Q: The target is an HTH marR-type domain-containing protein, with this sequence: MVQHEHELDLRLFRVWMKAYQALFTNIQTDIERYDIGFENFQILELLYSKGPHPVQKISDILSIPSGSMTYVVNKLEKQELVKRQCAPSDKRVFHVLLTEKGKQLFDDIFPKHTDVISQNLSFIEKEEKEQLIELLKKIGLGAEQLHEKGKQDDSQL

The starting antibody Fv, numbered sequentially along each chain, is: VH: QVQLVQSGAEVKKPGSSVKVSCKASGYTFTDYADSWVRQAPGQGLEYLGIILPNFGLRNYNEKFKGRVTITADKSTSTAYMELSSLRSEDTAVYYCARAELDEDTWRLSIYVWGQGTMVTVSS VL: DVVMTQSPLSLPVTLGQPASISCRSSQSPPRSSGSSNLYWFQQRPGQSPRRLIYKVSNRASGVPDRFSGSGSGTDFTLKISRVEAEDVGVYYCMQNGFLQMTFGQGTKLEIK

Co-folded model of the target and the binder:
Amino acid sequence: MVQHEHELDLRLFRVWMKAYQALFTNIQTDIERYDIGFENFQILELLYSKGPHPVQKISDILSIPSGSMTYVVNKLEKQELVKRQCAPSDKRVFHVLLTEKGKQLFDDIFPKHTDVISQNLSFIEKEEKEQLIELLKKIGLGAEQLHEKGKQDDSQL
Amino acid sequence: QVQLVQSGAEVKKPGSSVKVSCKASGYTFTDYADSWVRQAPGQGLEYLGIILPNFGLRNYNEKFKGRVTITADKSTSTAYMELSSLRSEDTAVYYCARAELDEDTWRLSIYVWGQGTMVTVSS
Amino acid sequence: DVVMTQSPLSLPVTLGQPASISCRSSQSPPRSSGSSNLYWFQQRPGQSPRRLIYKVSNRASGVPDRFSGSGSGTDFTLKISRVEAEDVGVYYCMQNGFLQMTFGQGTKLEIK
């Protein structure tokens, strides 16, 4: 028989994974409607919502391998949706930002996309959303600390 | 503008403990961290530890071998650093510094320092 | 453990002349966060430290534009284009890890 002490943790993890998959399916289906590709959408949306970013930061935020980033950014640049610009304080560092064409594209898409996100989150109340954000931060930050400790222990050996 | 006000100077004997307070006033971030740094006379800055009160996460510099304890009271926006088993080499100015959590990267950015608290350890 | 090494440790400068301070990290910046977490602090005589530069190159609010930061990888630089009398003090670089901070030894800037 499985010990009860881990039963709640396993249940939480399994329910979490199922909920994530259900939400992601609907979000991905919406993104596919815009016919620009999932990775391209993620990059353009980040730049639209959060402004210019260095390529490495985009890679880290979106978990896109850095080896792929040059290819993806070059493709978007050829489509005139993004451009590169030198950082104000270090001309060896390039930021990626939307062109006017890229911004106009997302002025049309972004309200539709956020409506889909809102519909999928409409089943819980505002206060529940706020509580869930705090809980997800606790789990994520705690997990990152455990990962960093594991790296320290391995490097000592 | 955020200001950090620390408790006053202390003179302690070797083997005792000291507890320094750090109270924030003005605007504060909800996902803040309180960190502690010391500076011995004529020396550089030395990190002691950090707390993220909203998340119950702590980390301490291993050099102090569990002599440091950092706590926070969210209701008063006050953090505390306690250093036990004091030695003469613990004589230093102790600073609190407050950082905000970047929600995109989960990294901390120090934005303000307290005025410092002189702790003198002597027989 | 990460070690931050500053050079020079003592920097006498003539008023109005440029100054440059270098900071080298013993390890590449953490890739898990994706961004370099390199900071510069100024400590004037008898004062607490204050933030000058965050995330390698961004000036903090109220910091004059004669201060600039640059660098990548393990090598970083703070520059003062024209040193003024109020710039006297000790300058520290600092690298953030996850819930960790490592300071350089400090660079004491003095007027000749």

A: All structures and outcomes here are computed predictions, with no experiment behind them.

Q: How does the first mutant, heavy-chain T105I with R107Y, compare with the start?

A: It scores below the start, which remains the current lead. In CDR-H3, a hydroxyl and a positive charge give way to more hydrophobic side chains. Neither design is placed reliably on the target, so contacts cannot explain the drop.

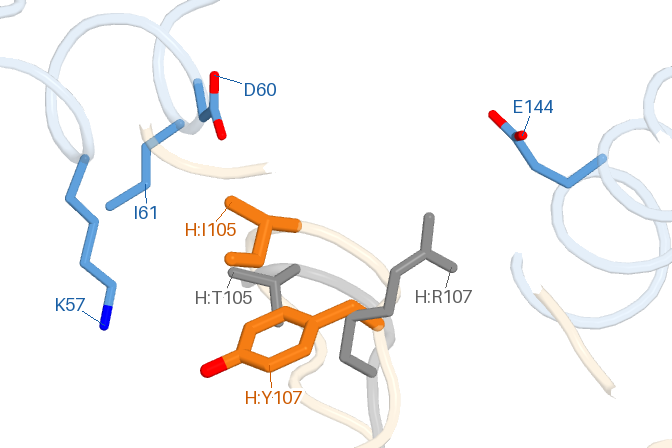
Heavy-chain T105I and R107Y are shown with target Lys57, Asp60, Ile61 and Glu144, with old side chains gray, new ones orange and target residues blue. Here and below, any dashes link polar atoms that lie close in one sampled model; some don't hold up in repeat predictions, and the text doesn't count them.

Q: What about heavy-chain S109T with light-chain Q100R?

A: That scores about level with the start and is not kept. It adds a methyl group in CDR-H3 and a positive charge in CDR-L3, but how the antibody sits remains uncertain.

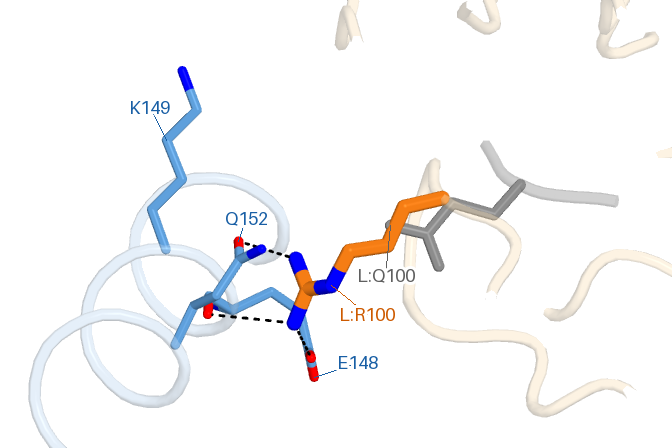
Light-chain Q100R is shown with target Glu148, Lys149 and Gln152.

Q: And heavy-chain D31E with light-chain G34V?

A: By the score, it is inferior to the start. The CDR-H1 acid grows by a methylene, and a flexible CDR-L1 glycine becomes a branched valine. There is no dependable model of the complex to show which matters.

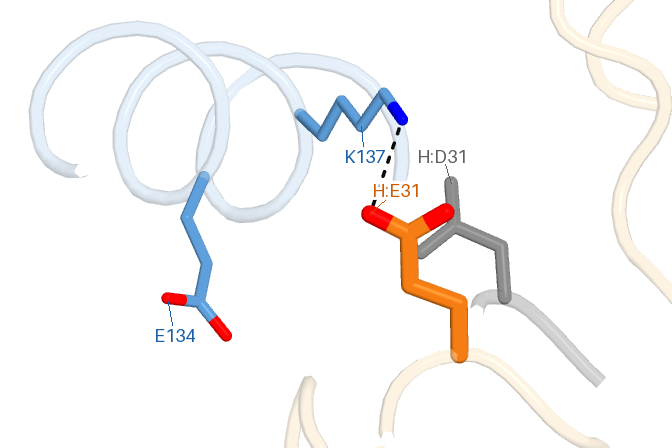
Heavy-chain D31E appears with target Glu134 and Lys137.

Q: What happens with heavy-chain W106L and light-chain G34Y?

A: This mutant also scores below the start. CDR-H3 loses a large aromatic side chain while CDR-L1 gains one in place of glycine. The placement stays unresolved, so no particular contact can be blamed.

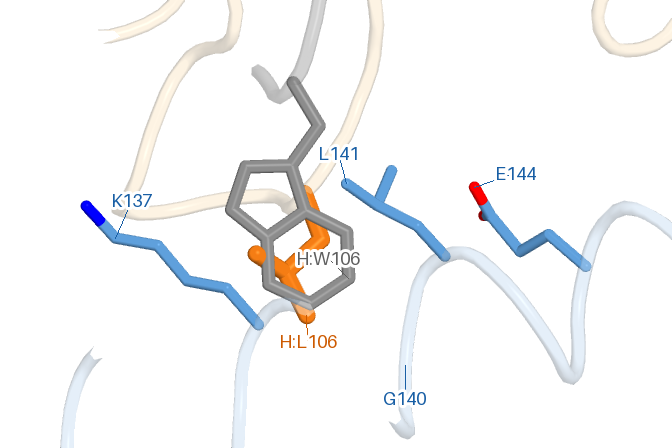
Heavy-chain W106L is drawn with target Lys137, Gly140, Leu141 and Glu144.

Q: How does heavy-chain W106V fare alongside light-chain F98H?

A: The pair scores below the start. Both mutations reduce hydrophobic surface, in CDR-H3 and CDR-L3 respectively. That might leave less to bury against the target, but the geometry is too uncertain to tell.

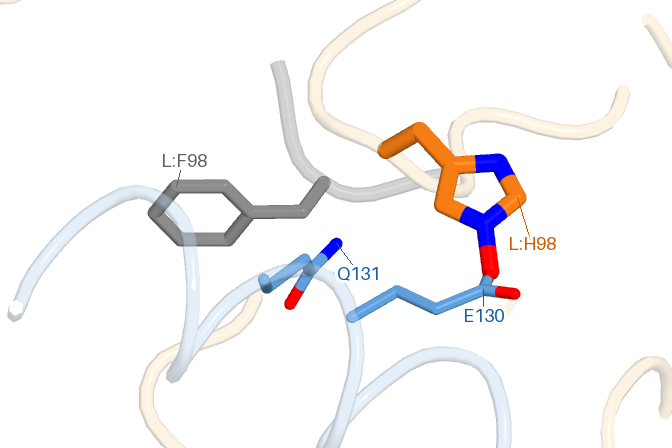
Light-chain F98H is shown with target Glu130 and Gln131, with the old binder laid onto the new pose.

Q: What of the neighboring heavy-chain mutations N54E and F55N?

A: They are inferior by the score, and the start is still the current lead. CDR-H2 gains a negative charge and exchanges a phenyl ring for a small amide. Again, there are no trustworthy contacts to compare.

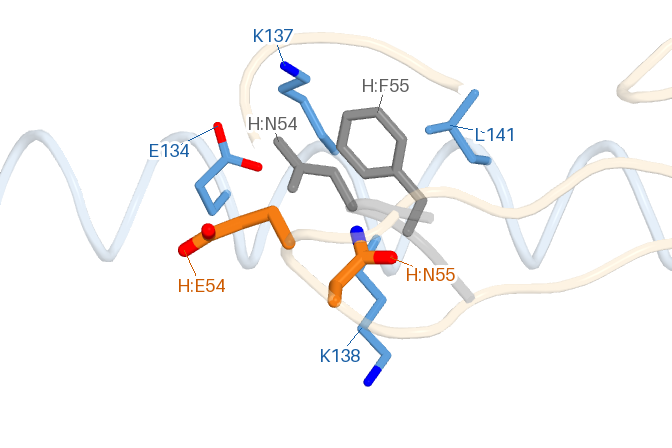
Heavy-chain N54E and F55N appear with target Glu134, Lys137, Lys138 and Leu141.

Q: How about heavy-chain N59W with light-chain P30S?

A: This mutant scores above the start and becomes the current lead, carrying both mutations forward. The antibody now takes up a credible position on the target. Heavy-chain Trp59, in CDR-H2, only grazes target Gln145, and light-chain Ser30, in CDR-L1, makes no consistent contact.

Such slight contact hardly explains the gain. The indole may support neighboring loops, or removing proline may free CDR-L1 to adopt a more suitable shape, but the two effects cannot be separated.

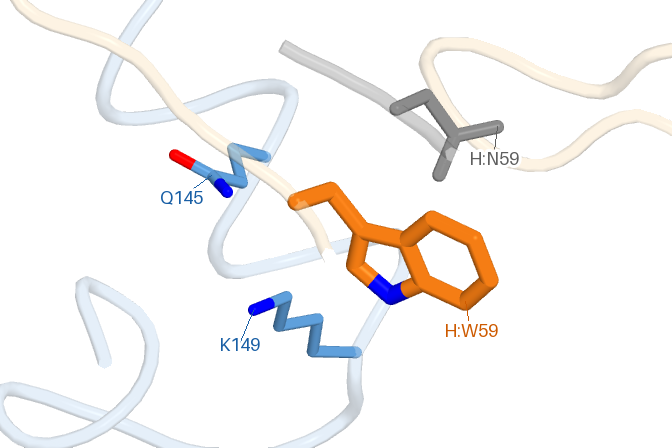
Heavy-chain N59W is shown with target Gln145 and Lys149.

Q: From there, what do heavy-chain D104N and W106I do?

A: They score far below the current lead. In the lead's CDR-H3, Asp104 forms a salt bridge with target Lys50, and Trp106 rests against Gly140 and Leu141 on a target helix. With the mutations, the antibody no longer has a reliable placement.

Asparagine resembles aspartate in size but lacks the charge for that bridge, and isoleucine lacks tryptophan's broad, flat face. Either loss, or both, could account for the fall.

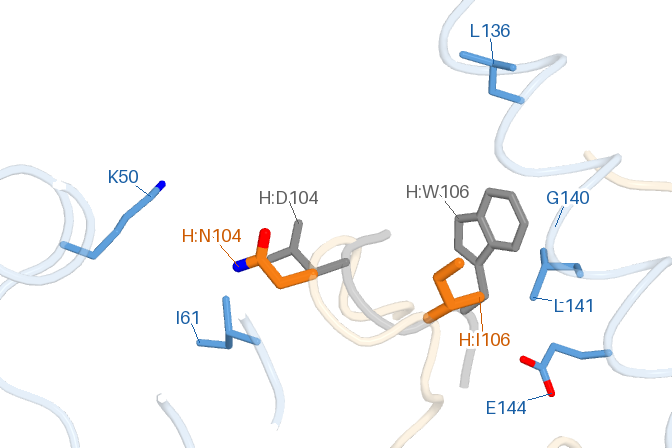
Heavy-chain D104N and W106I are drawn with target Lys50, Ile61, Gly140 and Leu141.

Q: And heavy-chain W106F with light-chain S33W?

A: That mutant is superior by the score and takes over as the current lead. Heavy-chain Phe106 keeps the contacts with target Gly140 and Leu141 and also reaches Glu144. Where light-chain Ser33 merely brushes target Asp60, Trp33 lies against Ser59, Asp60 and Ser63. The antibody shifts too, bringing heavy-chain Thr105 against target Asp60 and Ile61, and heavy-chain Arg107 against that same aspartate.

A glycine leaves a shallow patch on a helix, which plausibly suits either aromatic ring at heavy-chain position 106. The new tryptophan offers more surface to another part of the target. Neither mutation can take the credit alone.

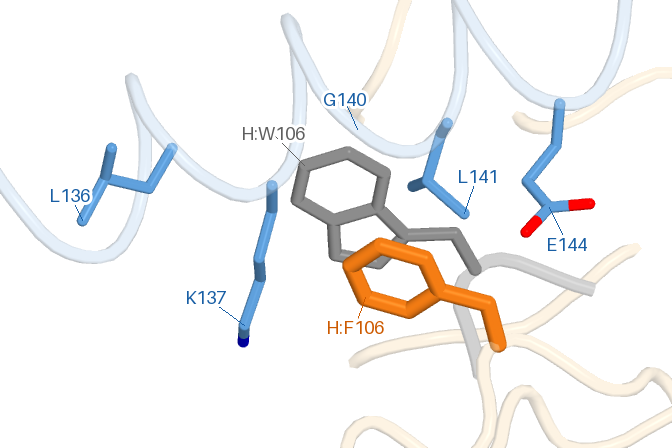
Heavy-chain W106F appears with target Leu136, Lys137, Gly140, Leu141 and Glu144.

Q: What is the result of heavy-chain F106L with light-chain S30T?

A: It scores far below the current lead. Before the change, heavy-chain Phe106 covers target Gly140, Leu141 and Glu144, while light-chain Ser30 skims target His147 and Lys151. Afterward, the arrangement of the complex is uncertain.

Every mutant with leucine, valine or isoleucine at heavy-chain position 106 scores below its parent, which suggests a preference for an aromatic ring. Each carries a second mutation, however, and here threonine's extra methyl could also contribute.

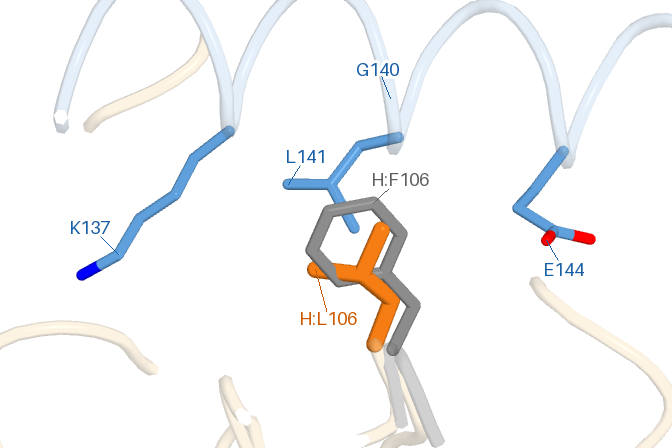
Heavy-chain F106L is shown with target Lys137, Gly140, Leu141 and Glu144.

Q: How do light-chain N96M and G97Q compare?

A: Together they score above the current lead, and both are kept. Their own contacts in CDR-L3 do not explain why: position 96 has no lasting contact as either residue, and position 97 only grazes target Glu148 in both designs.

The differences lie elsewhere. Light-chain Ser30 gains a hydrogen bond to target Glu148, while light-chain Phe98 and Leu99 lose their backbone hydrogen bonds to it. Light-chain Arg31 settles against target His147, and heavy-chain Phe106 replaces heavy-chain Glu103 in packing against target Lys137. The mutations may therefore act indirectly, by adjusting how the loops sit.

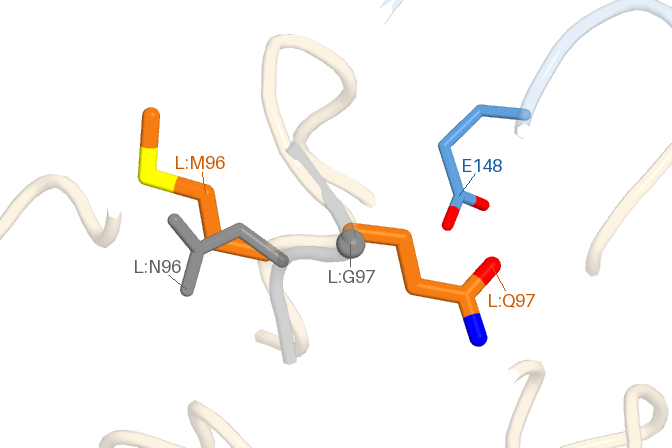
Light-chain N96M and G97Q are drawn with target Glu148.

Q: What about heavy-chain L57Y with light-chain S32T?

A: By the score it is far inferior, so the current lead stands. Heavy-chain Tyr57 retains leucine's contact with target Leu141 and adds a hydrogen bond to the backbone of target Lys138. Light-chain Thr32, though, loses the backbone-to-backbone hydrogen bond that serine makes with target Ser66.

In the heavy chain, Glu103 gains packing against target Lys137, and Arg107 trades its packing against target Asp60 for a salt bridge with target Glu144. Heavy-chain Asp102 loses its salt bridge with target Lys57, and heavy-chain Asp104 comes away from target Ile61. Extra bulk at either mutated site may disturb more than the new bonds repay.

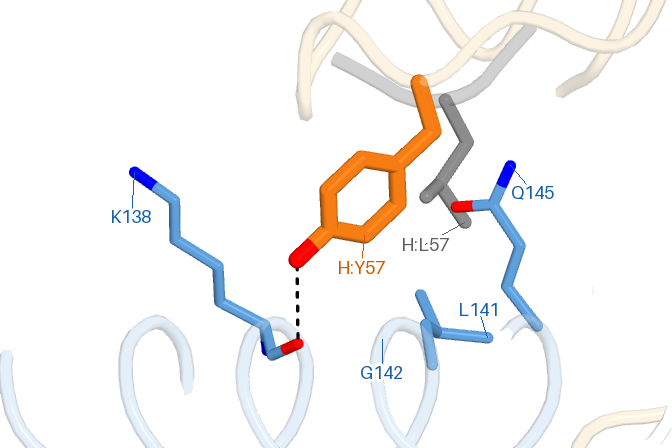
Heavy-chain L57Y appears with target Lys138, Leu141, Gly142 and Gln145.

Q: How does heavy-chain F55Y with T105D turn out?

A: This pair scores far below the current lead too. Heavy-chain Tyr55 preserves the ring's contacts with target Lys137, Lys138 and Leu141 and adds a hydrogen bond to target Glu134. But whereas heavy-chain Thr105 nestles among target Lys57, Asp60 and Ile61, Asp105 holds no stable contact.

The antibody shifts, and heavy-chain Asp102 again loses its bridge to target Lys57. Heavy-chain Asp104 and Arg107 lose their packing against target Ile61 and Asp60 respectively, and the arginine ends up near the like charge of target Lys57. An acid plausibly fits poorly beside target Asp60 and hydrophobic Ile61, though T105D is not isolated here.

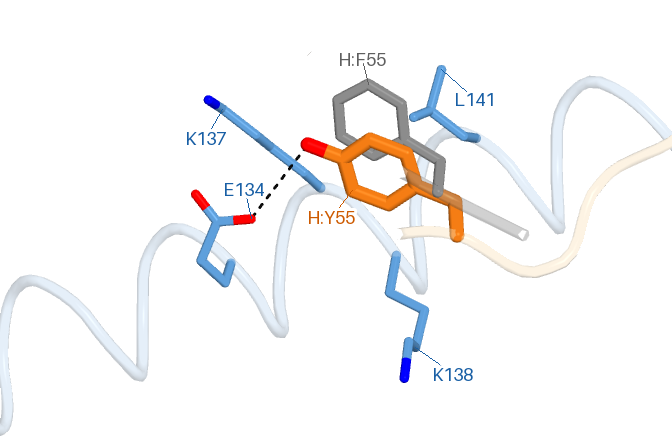
Heavy-chain F55Y is shown with target Glu134, Lys137, Lys138 and Leu141.

Q: And light-chain R31V with S32K?

A: That mutant scores below the current lead and is dropped. Light-chain Arg31 forms a salt bridge with target Glu144 and leans on target His147, while valine does neither. Light-chain Lys32 takes over the bridge, but gives up serine's backbone bond to target Ser66.

Nearby, light-chain Trp33 leaves target Asp60 and meets target Glu144. Light-chain Ser35 gains a hydrogen bond to target Asp60, and light-chain Ser30 loses its bond to target Glu148. Moving the positive charge along by one residue seems to preserve the pairing at the cost of the loop's wider fit.

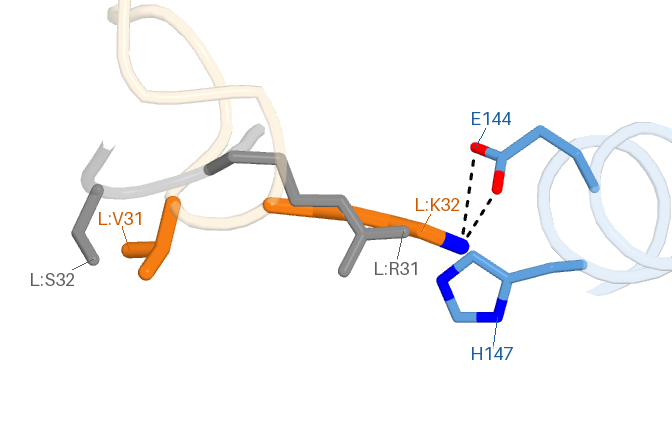
Light-chain R31V and S32K are drawn with target Glu144 and His147, with the old binder laid onto the new pose.

Q: Which design is best overall?

A: The one with heavy-chain N59W and W106F and light-chain P30S, S33W, N96M and G97Q. It scores far above the start, and its interface is predicted with moderate confidence.

Its sequence is: VH: QVQLVQSGAEVKKPGSSVKVSCKASGYTFTDYADSWVRQAPGQGLEYLGIILPNFGLRWYNEKFKGRVTITADKSTSTAYMELSSLRSEDTAVYYCARAELDEDTFRLSIYVWGQGTMVTVSS VL: DVVMTQSPLSLPVTLGQPASISCRSSQSPSRSWGSSNLYWFQQRPGQSPRRLIYKVSNRASGVPDRFSGSGSGTDFTLKISRVEAEDVGVYYCMQMQFLQMTFGQGTKLEIK

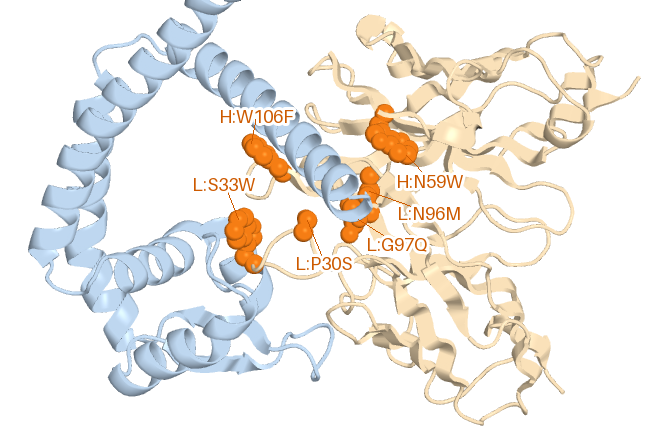
The whole final complex is shown with the target pale blue, the binder pale orange and the side chains that differ from the start as orange spheres.

Q: What does this target want from a binder?

A: The predictions favor hydrophobic cover around target Leu141, supplied by heavy-chain Phe55, Leu57, Leu101 and Phe106 and light-chain Phe98, with an aromatic ring apparently preferred at heavy-chain position 106. They also favor matched charges along CDR-H3: heavy-chain Asp102, Glu103 and Asp104 pair with target Lys57, Lys137 and Lys50 respectively, and heavy-chain Arg107 with target Asp60. Small, neutral heavy-chain Thr105 fits between them.

In the light chain, the favored CDR-L1 has Ser30 hydrogen-bonding to target Glu148, Arg31 pairing with target Glu144, the Ser32 backbone meeting target Ser66, and broad Trp33 covering target Asp60 and Ser63.

Since the mutations come in pairs, the cautions are inferences. The predictions lean against an aliphatic residue at heavy-chain position 106, an acid at 105 or a lost charge at 104, and against moving the positive charge off light-chain position 31. They favor keeping the existing loop contacts over gaining a hydrogen bond at their expense.